Changing an antibody Fv against a DUF2007 domain

Our target is a DUF2007 domain-containing protein from a candidate division KSB1 bacterium.

The target sequence, whose residues carry no prefix: MRQKQVVVGKFDNAFEAEIAKGHLAAAGIDASILKDDGGGMFPSLQQTAGVQLVVAETQEKEARAILQEKSILT

The starting Fv, with heavy (H:) and light (L:) chains each numbered sequentially: VH: EVQLVESGGGLVQPGGSLRLSCAASGFTLGIYFLHWVRQAPGQGLEWVAYIFPPLGTTSYADSVKGRFTISADTSKNTAYLQMNSLRAEDTAVYYCARLGFDLGRIRAPLTFDYWGQGTLVTVSS VL: DIQMTQSPSSLSASVGDRVTITCRASQSISNLFAWYQQKPGKAPKLLIYSVSNLQSGVPSRFSGSRSGTDFTLTISSLQPEDFATYYCQQLDDDTRRATFGQGTKVEIK

Computed backbone of the complex, before any changes:
């Protein structure tokens, strides 16, 4: 059964999104990076749309808490 | 104190193998991109590889792809560079470097903020 | 493959001189771009990140700028401790790969 996915973070580049995904993975949360490929053809679109990190809706609260804690710990 | 300490360099024959270690202290290596960058004597900096331990993702420079393998043991806070089929042009000081990050938009982003002292690899018959 | 071409490869200058070093990317790149200083026998030291932001502890005589694919490091008034080799570096957002320029050696005249 596929769950609804929700955005839990928006980042300026794929590196930051991957770091965030890695922190969620360490806590057992499966996340996906959605990159607006308009940046590859239209760099201004990537700057506007950013890079999104999504999780299952059921993990949204935990994911947001972990991403908040990571910012504090660094 | 954030520190990176490389070890395992030495003299090796062409076609030989060597394993470098990068021991991290003062931070959790398992949540950072960790890179190897090398510098041949009298030459510039050349990026070699990275690992991102949380996801196990890696990438390699074309000059070493298929011969070098980067890995990490997060329980030891240590990264490794296994170098096989070594050539004379692999002679260099090998640095490990952390890719620093800050999720704030105006802070010091994605740059090599801490480097080790380097370890010398000499490939010579 | 993104290549970073630095110019000049070396220069001689006197204390107090204004020094400009240029790095050209072979294609359009993001602002994940940095300048490093390296002295003999030492690891590189970060000077400028994200094109124009000064790293903590780096003197304000250093500055960085960008025009298209051309990136510039400027030292407004060269000091004795600034004689070193300088490298530009880009980080490719798509491949996660880094590329350095070949370096610029700044020598005392």

Every structure and binding outcome we discuss is a computer prediction, and none is measured.

Trial 1. We begin with H:F33Y in CDR-H1, a variant predicted to bind about as readily as the starting design. The phenylalanine rests against F15, E18 and I19 on a target helix. Tyrosine keeps F15 and I19 and hydrogen-bonds to E18, but H:L55 and H:T57 lose hold of that glutamate, and L:D93 slips off N13. Gain and loss apparently cancel, so the start remains our working design.

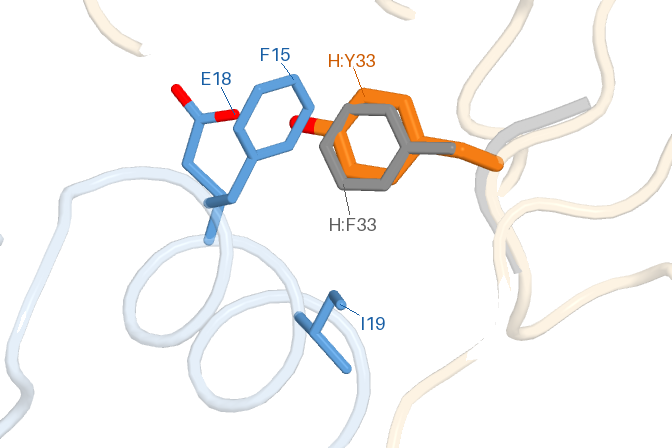
H:F33Y beside F15, E18 and I19, with the old side chain in gray, the new one in orange and target residues in blue. The close-ups each come from a single predicted structure, whose polar contacts are dashed; the discussion ignores those that don't recur across predictions.

Trial 2. With H:R105S in CDR-H3, predicted association with the target improves. The arginine has no steady partner, and serine only grazes K70 and S71. The new contacts come next door, where H:I106 settles against F11 and E16. Perhaps removing a long, charged side chain lets the loop lie closer. We carry this change forward.

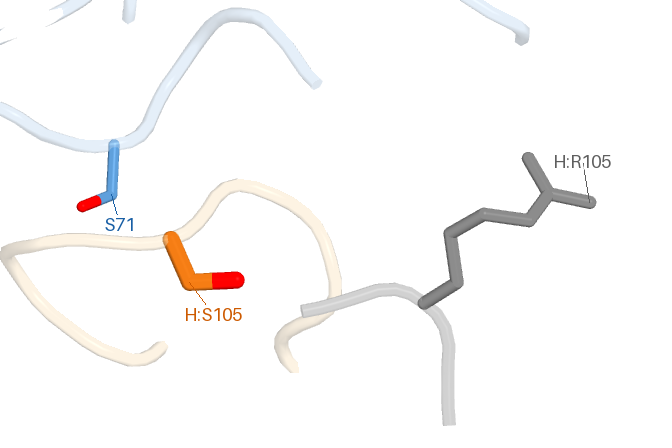
H:R105S near target S71, with the old binder superimposed on the new pose.

Trial 3. Next comes a binder carrying H:L55W, H:S105T, H:L110V and L:D93W, which is predicted to fall far short of the working design. The model cannot place it reliably, so we have only the old contacts to read. H:L55 lies against E18, K21 and G22, and H:L110 against F15 and E16. L:D93 hydrogen-bonds to the A14 backbone and pairs with K35. Tryptophan would forfeit that charge pairing, though we cannot single out a cause.

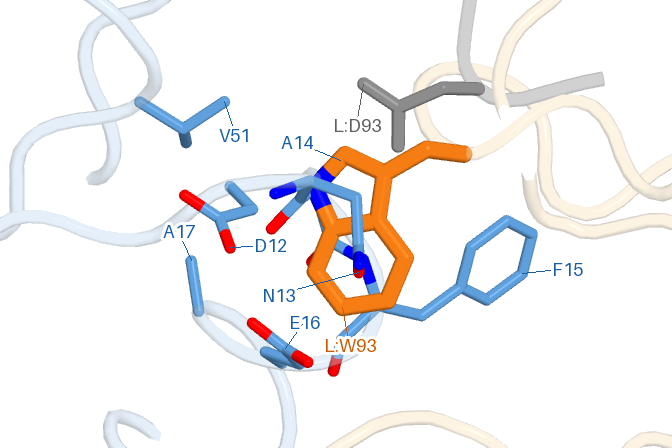
L:D93W near target N13, A14 and F15, with the variant superimposed on the earlier design's pose.

Trial 4. The L:D92Y variant, in CDR-L3, shows much poorer predicted binding and has no dependable pose. The aspartate merely brushes F15, so its contacts do not explain the drop. It may help shape the loop, or tyrosine may be too bulky here. We keep the aspartate.

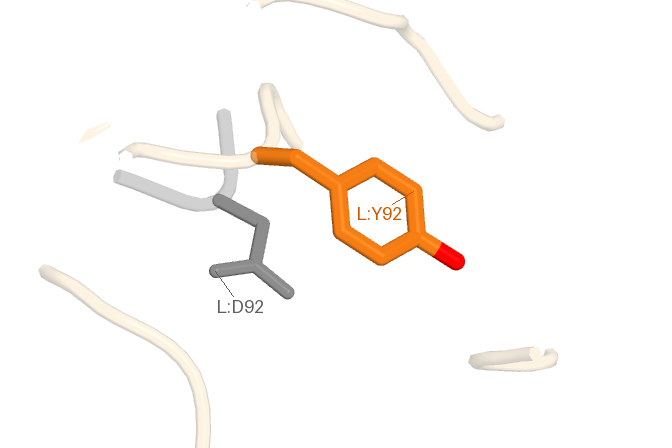
L:D92Y, with no target residue close enough to be drawn.

Trial 5. Here we examine H:F52I, H:F101Y and H:S105Y together. Predicted binding is diminished, and the pose becomes uncertain. In the working design, the H:F52 ring in CDR-H2 covers E18, I19 and G22, H:F101 touches I19, and H:S105 sits at the rim. Losing that ring or adding bulk at the rim could each cost something, but this trial cannot separate the changes.

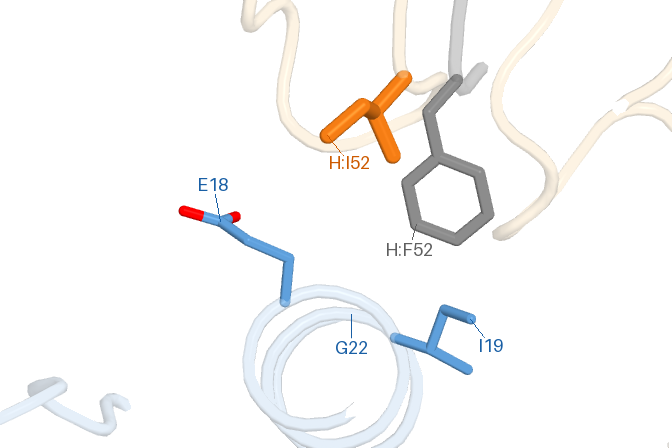
H:F52I beside target E18, I19 and G22.

Trial 6. It would seem that H:F52N alone leaves predicted affinity far lower, again without a trustworthy pose. Now we can attribute the loss to this position. G22 has no side chain, so it exposes a flat patch of helix beside I19. A broad, nonpolar ring probably covers that patch in a way a small amide cannot.

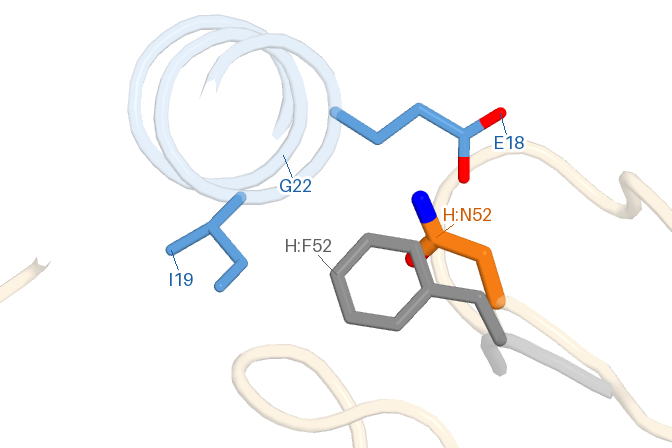
H:F52N beside target E18, I19 and G22.

Trial 7. Now take H:F101Y by itself, in CDR-H3: this variant is predicted to associate more readily than the working design. The ring stays on I19, and its new hydroxyl hydrogen-bonds to H23. H:R107 also reaches E16 and the K10 backbone, while H:L110 loses F15. Adding a polar bond while preserving the ring's packing plausibly explains the gain, and suggests that the trouble in trial 5 lies with the accompanying changes. We adopt the tyrosine.

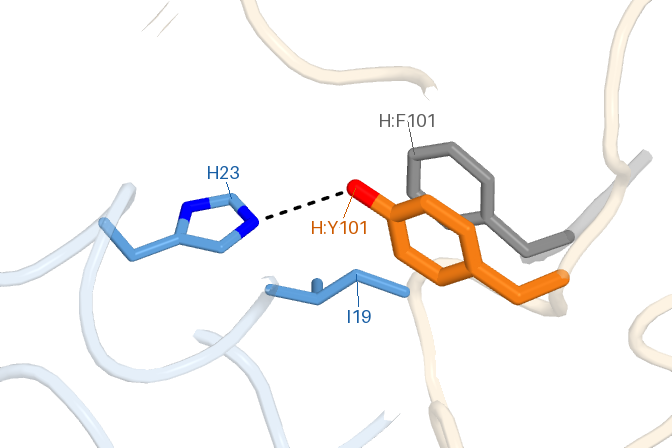
H:F101Y beside target I19 and H23.

Trial 8. With H:Y50N, L:L91E and L:R96F, predicted association deteriorates sharply, and no reliable complex emerges. Beforehand, H:Y50 and L:L91 both press against F15, while L:R96 touches A14 and forms a salt bridge with E18. These changes put polar groups around an aromatic ring and take a positive partner away from an acid. Either could hurt, and we discard the set.

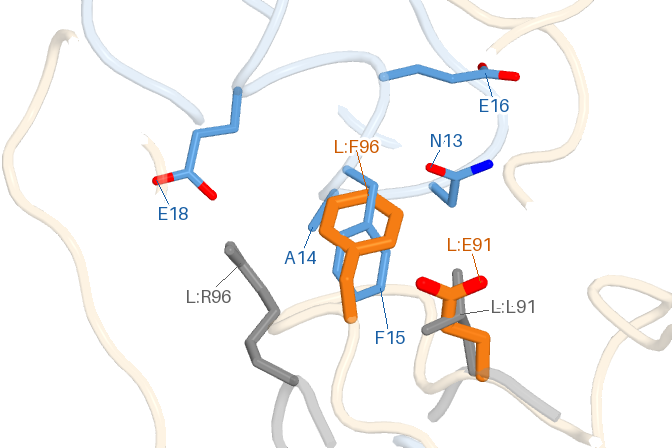
L:R96F and L:L91E near target A14, F15 and E18, with the variant superimposed on the earlier design's pose.

Trial 9. Consider a binder carrying L:D93Y, L:D94W and L:R96F, which is predicted to underperform the working design by a wide margin. Its placement is unresolved. The original CDR-L3 complements the target's charges, with both aspartates pairing with K35 and the arginine with E18. Aromatic side chains cannot supply those salt bridges, a likely reason for the loss, although no change is isolated.

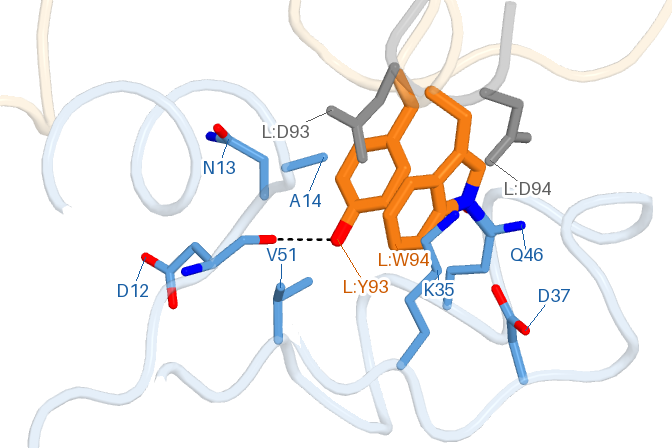
L:D93Y and L:D94W near target N13, A14 and K35.

Trial 10. The variant with H:I31V, H:L55I and L:L32H shows far poorer predicted binding and no settled pose. In the working design, H:I31 meets H23, H:L55 lies along E18, K21 and G22, and L:L32, in CDR-L1, meets N13. The heavy-chain changes look mild, but shortening a side chain or moving its branch can spoil a close fit. The histidine could equally be responsible.

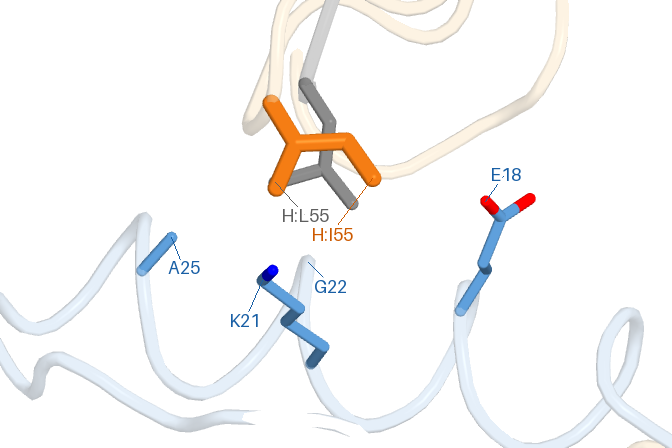
H:L55I beside target E18, K21, G22 and A25.

Trial 11. Here we try H:F52R, H:L103W and L:D94W. Predicted binding is greatly weakened, and the model finds no convincing arrangement. H:L103 only skims K70 and S71 beforehand, so its contacts tell us little. The other changes remove the ring over G22 and a salt bridge to K35. Trial 6 makes H:F52R a reasonable suspect, without clearing either tryptophan.

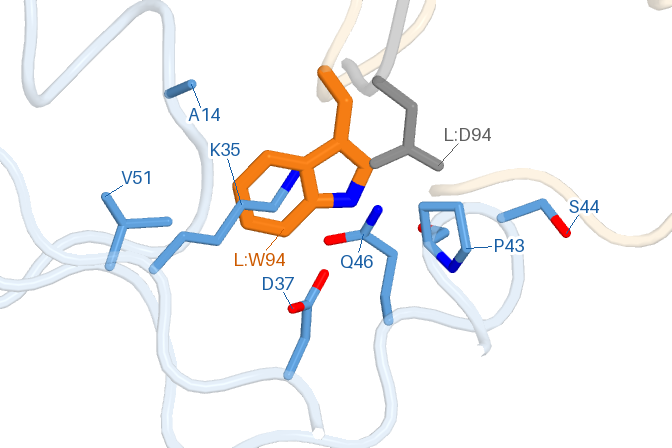
L:D94W near target K35, D37 and Q46, with the variant superimposed on the earlier design's pose.

Trial 12. It would seem that H:P54V, H:D102N and L:R96K together leave predicted affinity higher. Valine keeps proline's contact with G22 and extends to A26. Lysine preserves the E18 salt bridge and the A14 contact, and also lies against F15 and E18. Neither residue at H:102 has a steady target partner.

Elsewhere, H:L99 and H:L110 gain F15, while H:Y50 leaves it, H:T57 stops packing on E18, and H:R107 releases K10. Better nonpolar coverage with the charge pair intact may explain the result. All three changes enter the working design, with the credit undivided.

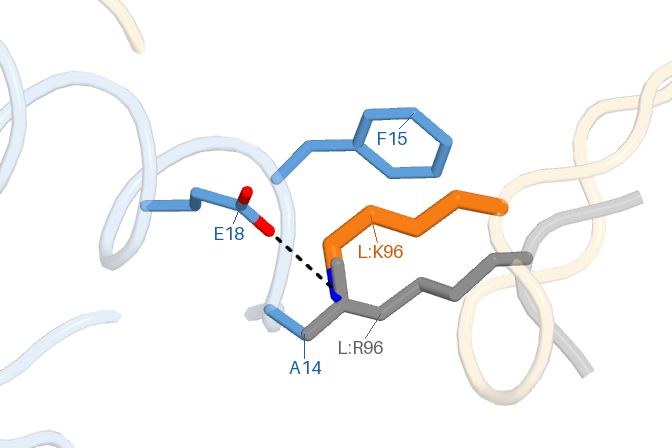
L:R96K beside target A14, F15 and E18.

Trial 13. We turn to H:I31L, H:T57D, H:S105A and H:L110P, a combination predicted to bind more readily than the working design. H:L31 keeps the H23 contact, and H:P110 keeps F15 and E16. H:A105 grazes L73, where serine grazed S71. Both H:L103 and H:R107 gain hydrogen bonds to the L73 backbone, while L:K96 loses A14.

H:D57, however, trades threonine's hydrogen bond to E18 for contact between like charges. That would normally be unfavorable, so the new attachment of CDR-H3 to the target's tail may be outweighing it. We carry all four forward without knowing which help.

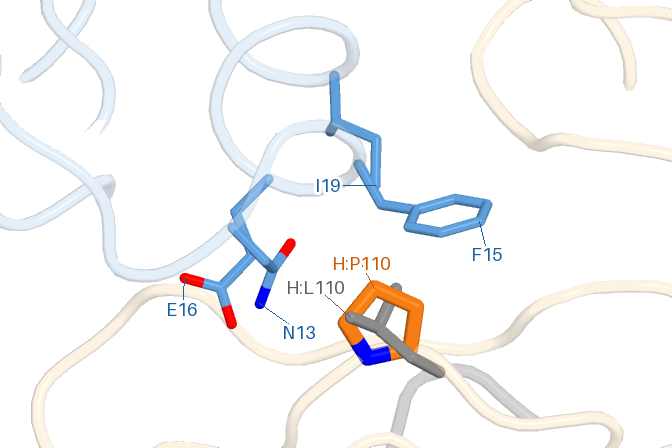
H:L110P beside target N13, F15, E16 and I19.

Trial 14. With H:F33N, H:F52M, H:L55R and H:L103N, predicted association deteriorates badly, leaving no credible pose. The first three positions normally cover the helix from F15 to G22. H:L103 by now nestles against E16, I19 and I72. Removing two rings and making two leucines polar probably strips away too much nonpolar packing, though individual costs remain unknown.

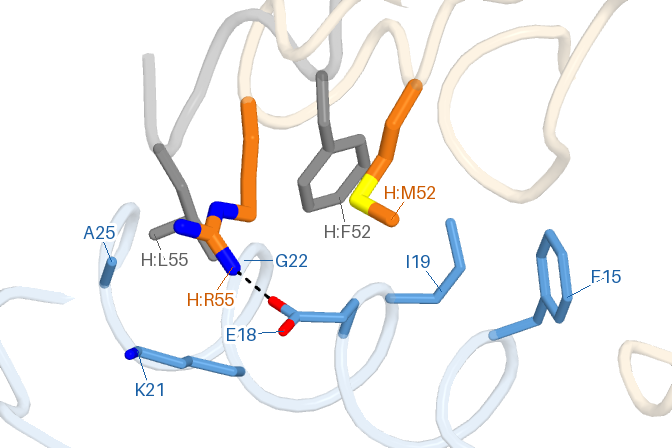
H:L55R and H:F52M near target E18, I19, K21 and G22.

Trial 15. Here is a binder carrying L:L32Q, which is predicted to roughly match the working design. Glutamine lies against N13 and F15 just as leucine does, and H:P110 picks up I19. The position apparently tolerates a polar side chain of similar reach, with no clear benefit. We keep the leucine.

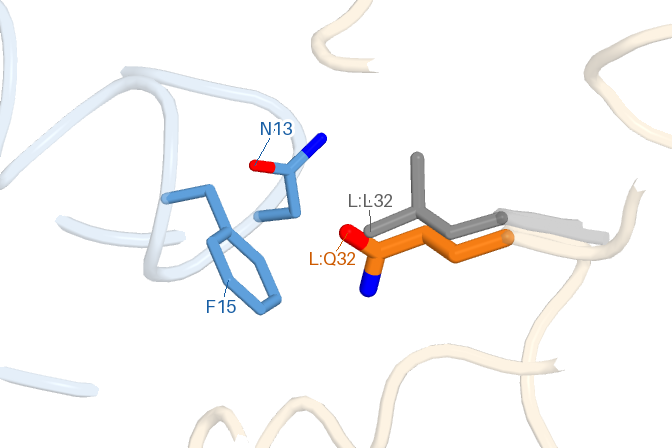
L:L32Q beside target N13 and F15.

The best design overall is therefore the one from trial 13, with a confidently modelled interface and far better predicted binding than the start. It carries H:I31L, H:P54V, H:T57D, H:F101Y, H:D102N, H:R105A, H:L110P and L:R96K.

Its sequence is: VH: EVQLVESGGGLVQPGGSLRLSCAASGFTLGLYFLHWVRQAPGQGLEWVAYIFPVLGDTSYADSVKGRFTISADTSKNTAYLQMNSLRAEDTAVYYCARLGYNLGAIRAPPTFDYWGQGTLVTVSS VL: DIQMTQSPSSLSASVGDRVTITCRASQSISNLFAWYQQKPGKAPKLLIYSVSNLQSGVPSRFSGSRSGTDFTLTISSLQPEDFATYYCQQLDDDTKRATFGQGTKVEIK

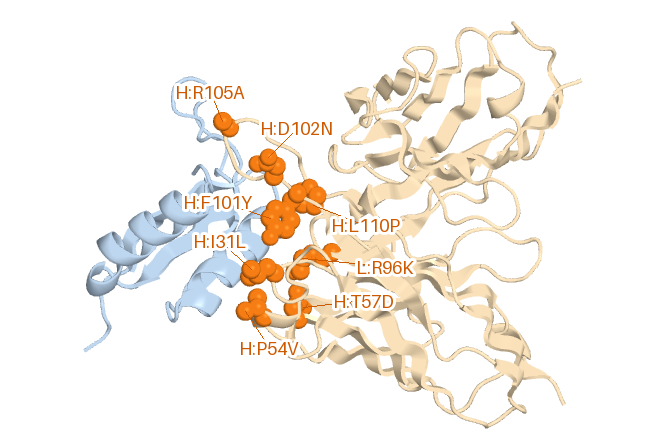
The whole final complex, with the target in pale blue, the binder in pale orange and side chains that differ from the start as orange spheres.

So what does this target want? The predictions favor nonpolar coverage of its helix from F15 to A26. H:F33, H:L99, H:P110, L:L32 and L:L91 surround F15, while H:F52, H:V54 and H:L55 cover the stretch around G22. The clearest single-change evidence supports phenylalanine at H:52 and tyrosine at H:101, where the ring meets I19 and the hydroxyl meets H23.

Around that core, the favored designs pair charges: L:K96 with E18, L:D94 with K35, and H:R107 with E16. They keep L:D93 bonded to the A14 backbone. They also have a small residue at H:105, in a loop where H:L103 and H:G104 make backbone bonds to L73 and S71.

The predictions argue against asparagine at H:52 and tyrosine at L:92. On the weaker evidence of combined changes, they also disfavor aromatics in place of the charged CDR-L3 residues, and broad polar substitution of the helix-facing core. H:D57 beside E18 is tolerated in combination, but gives us no reason to seek out like charges.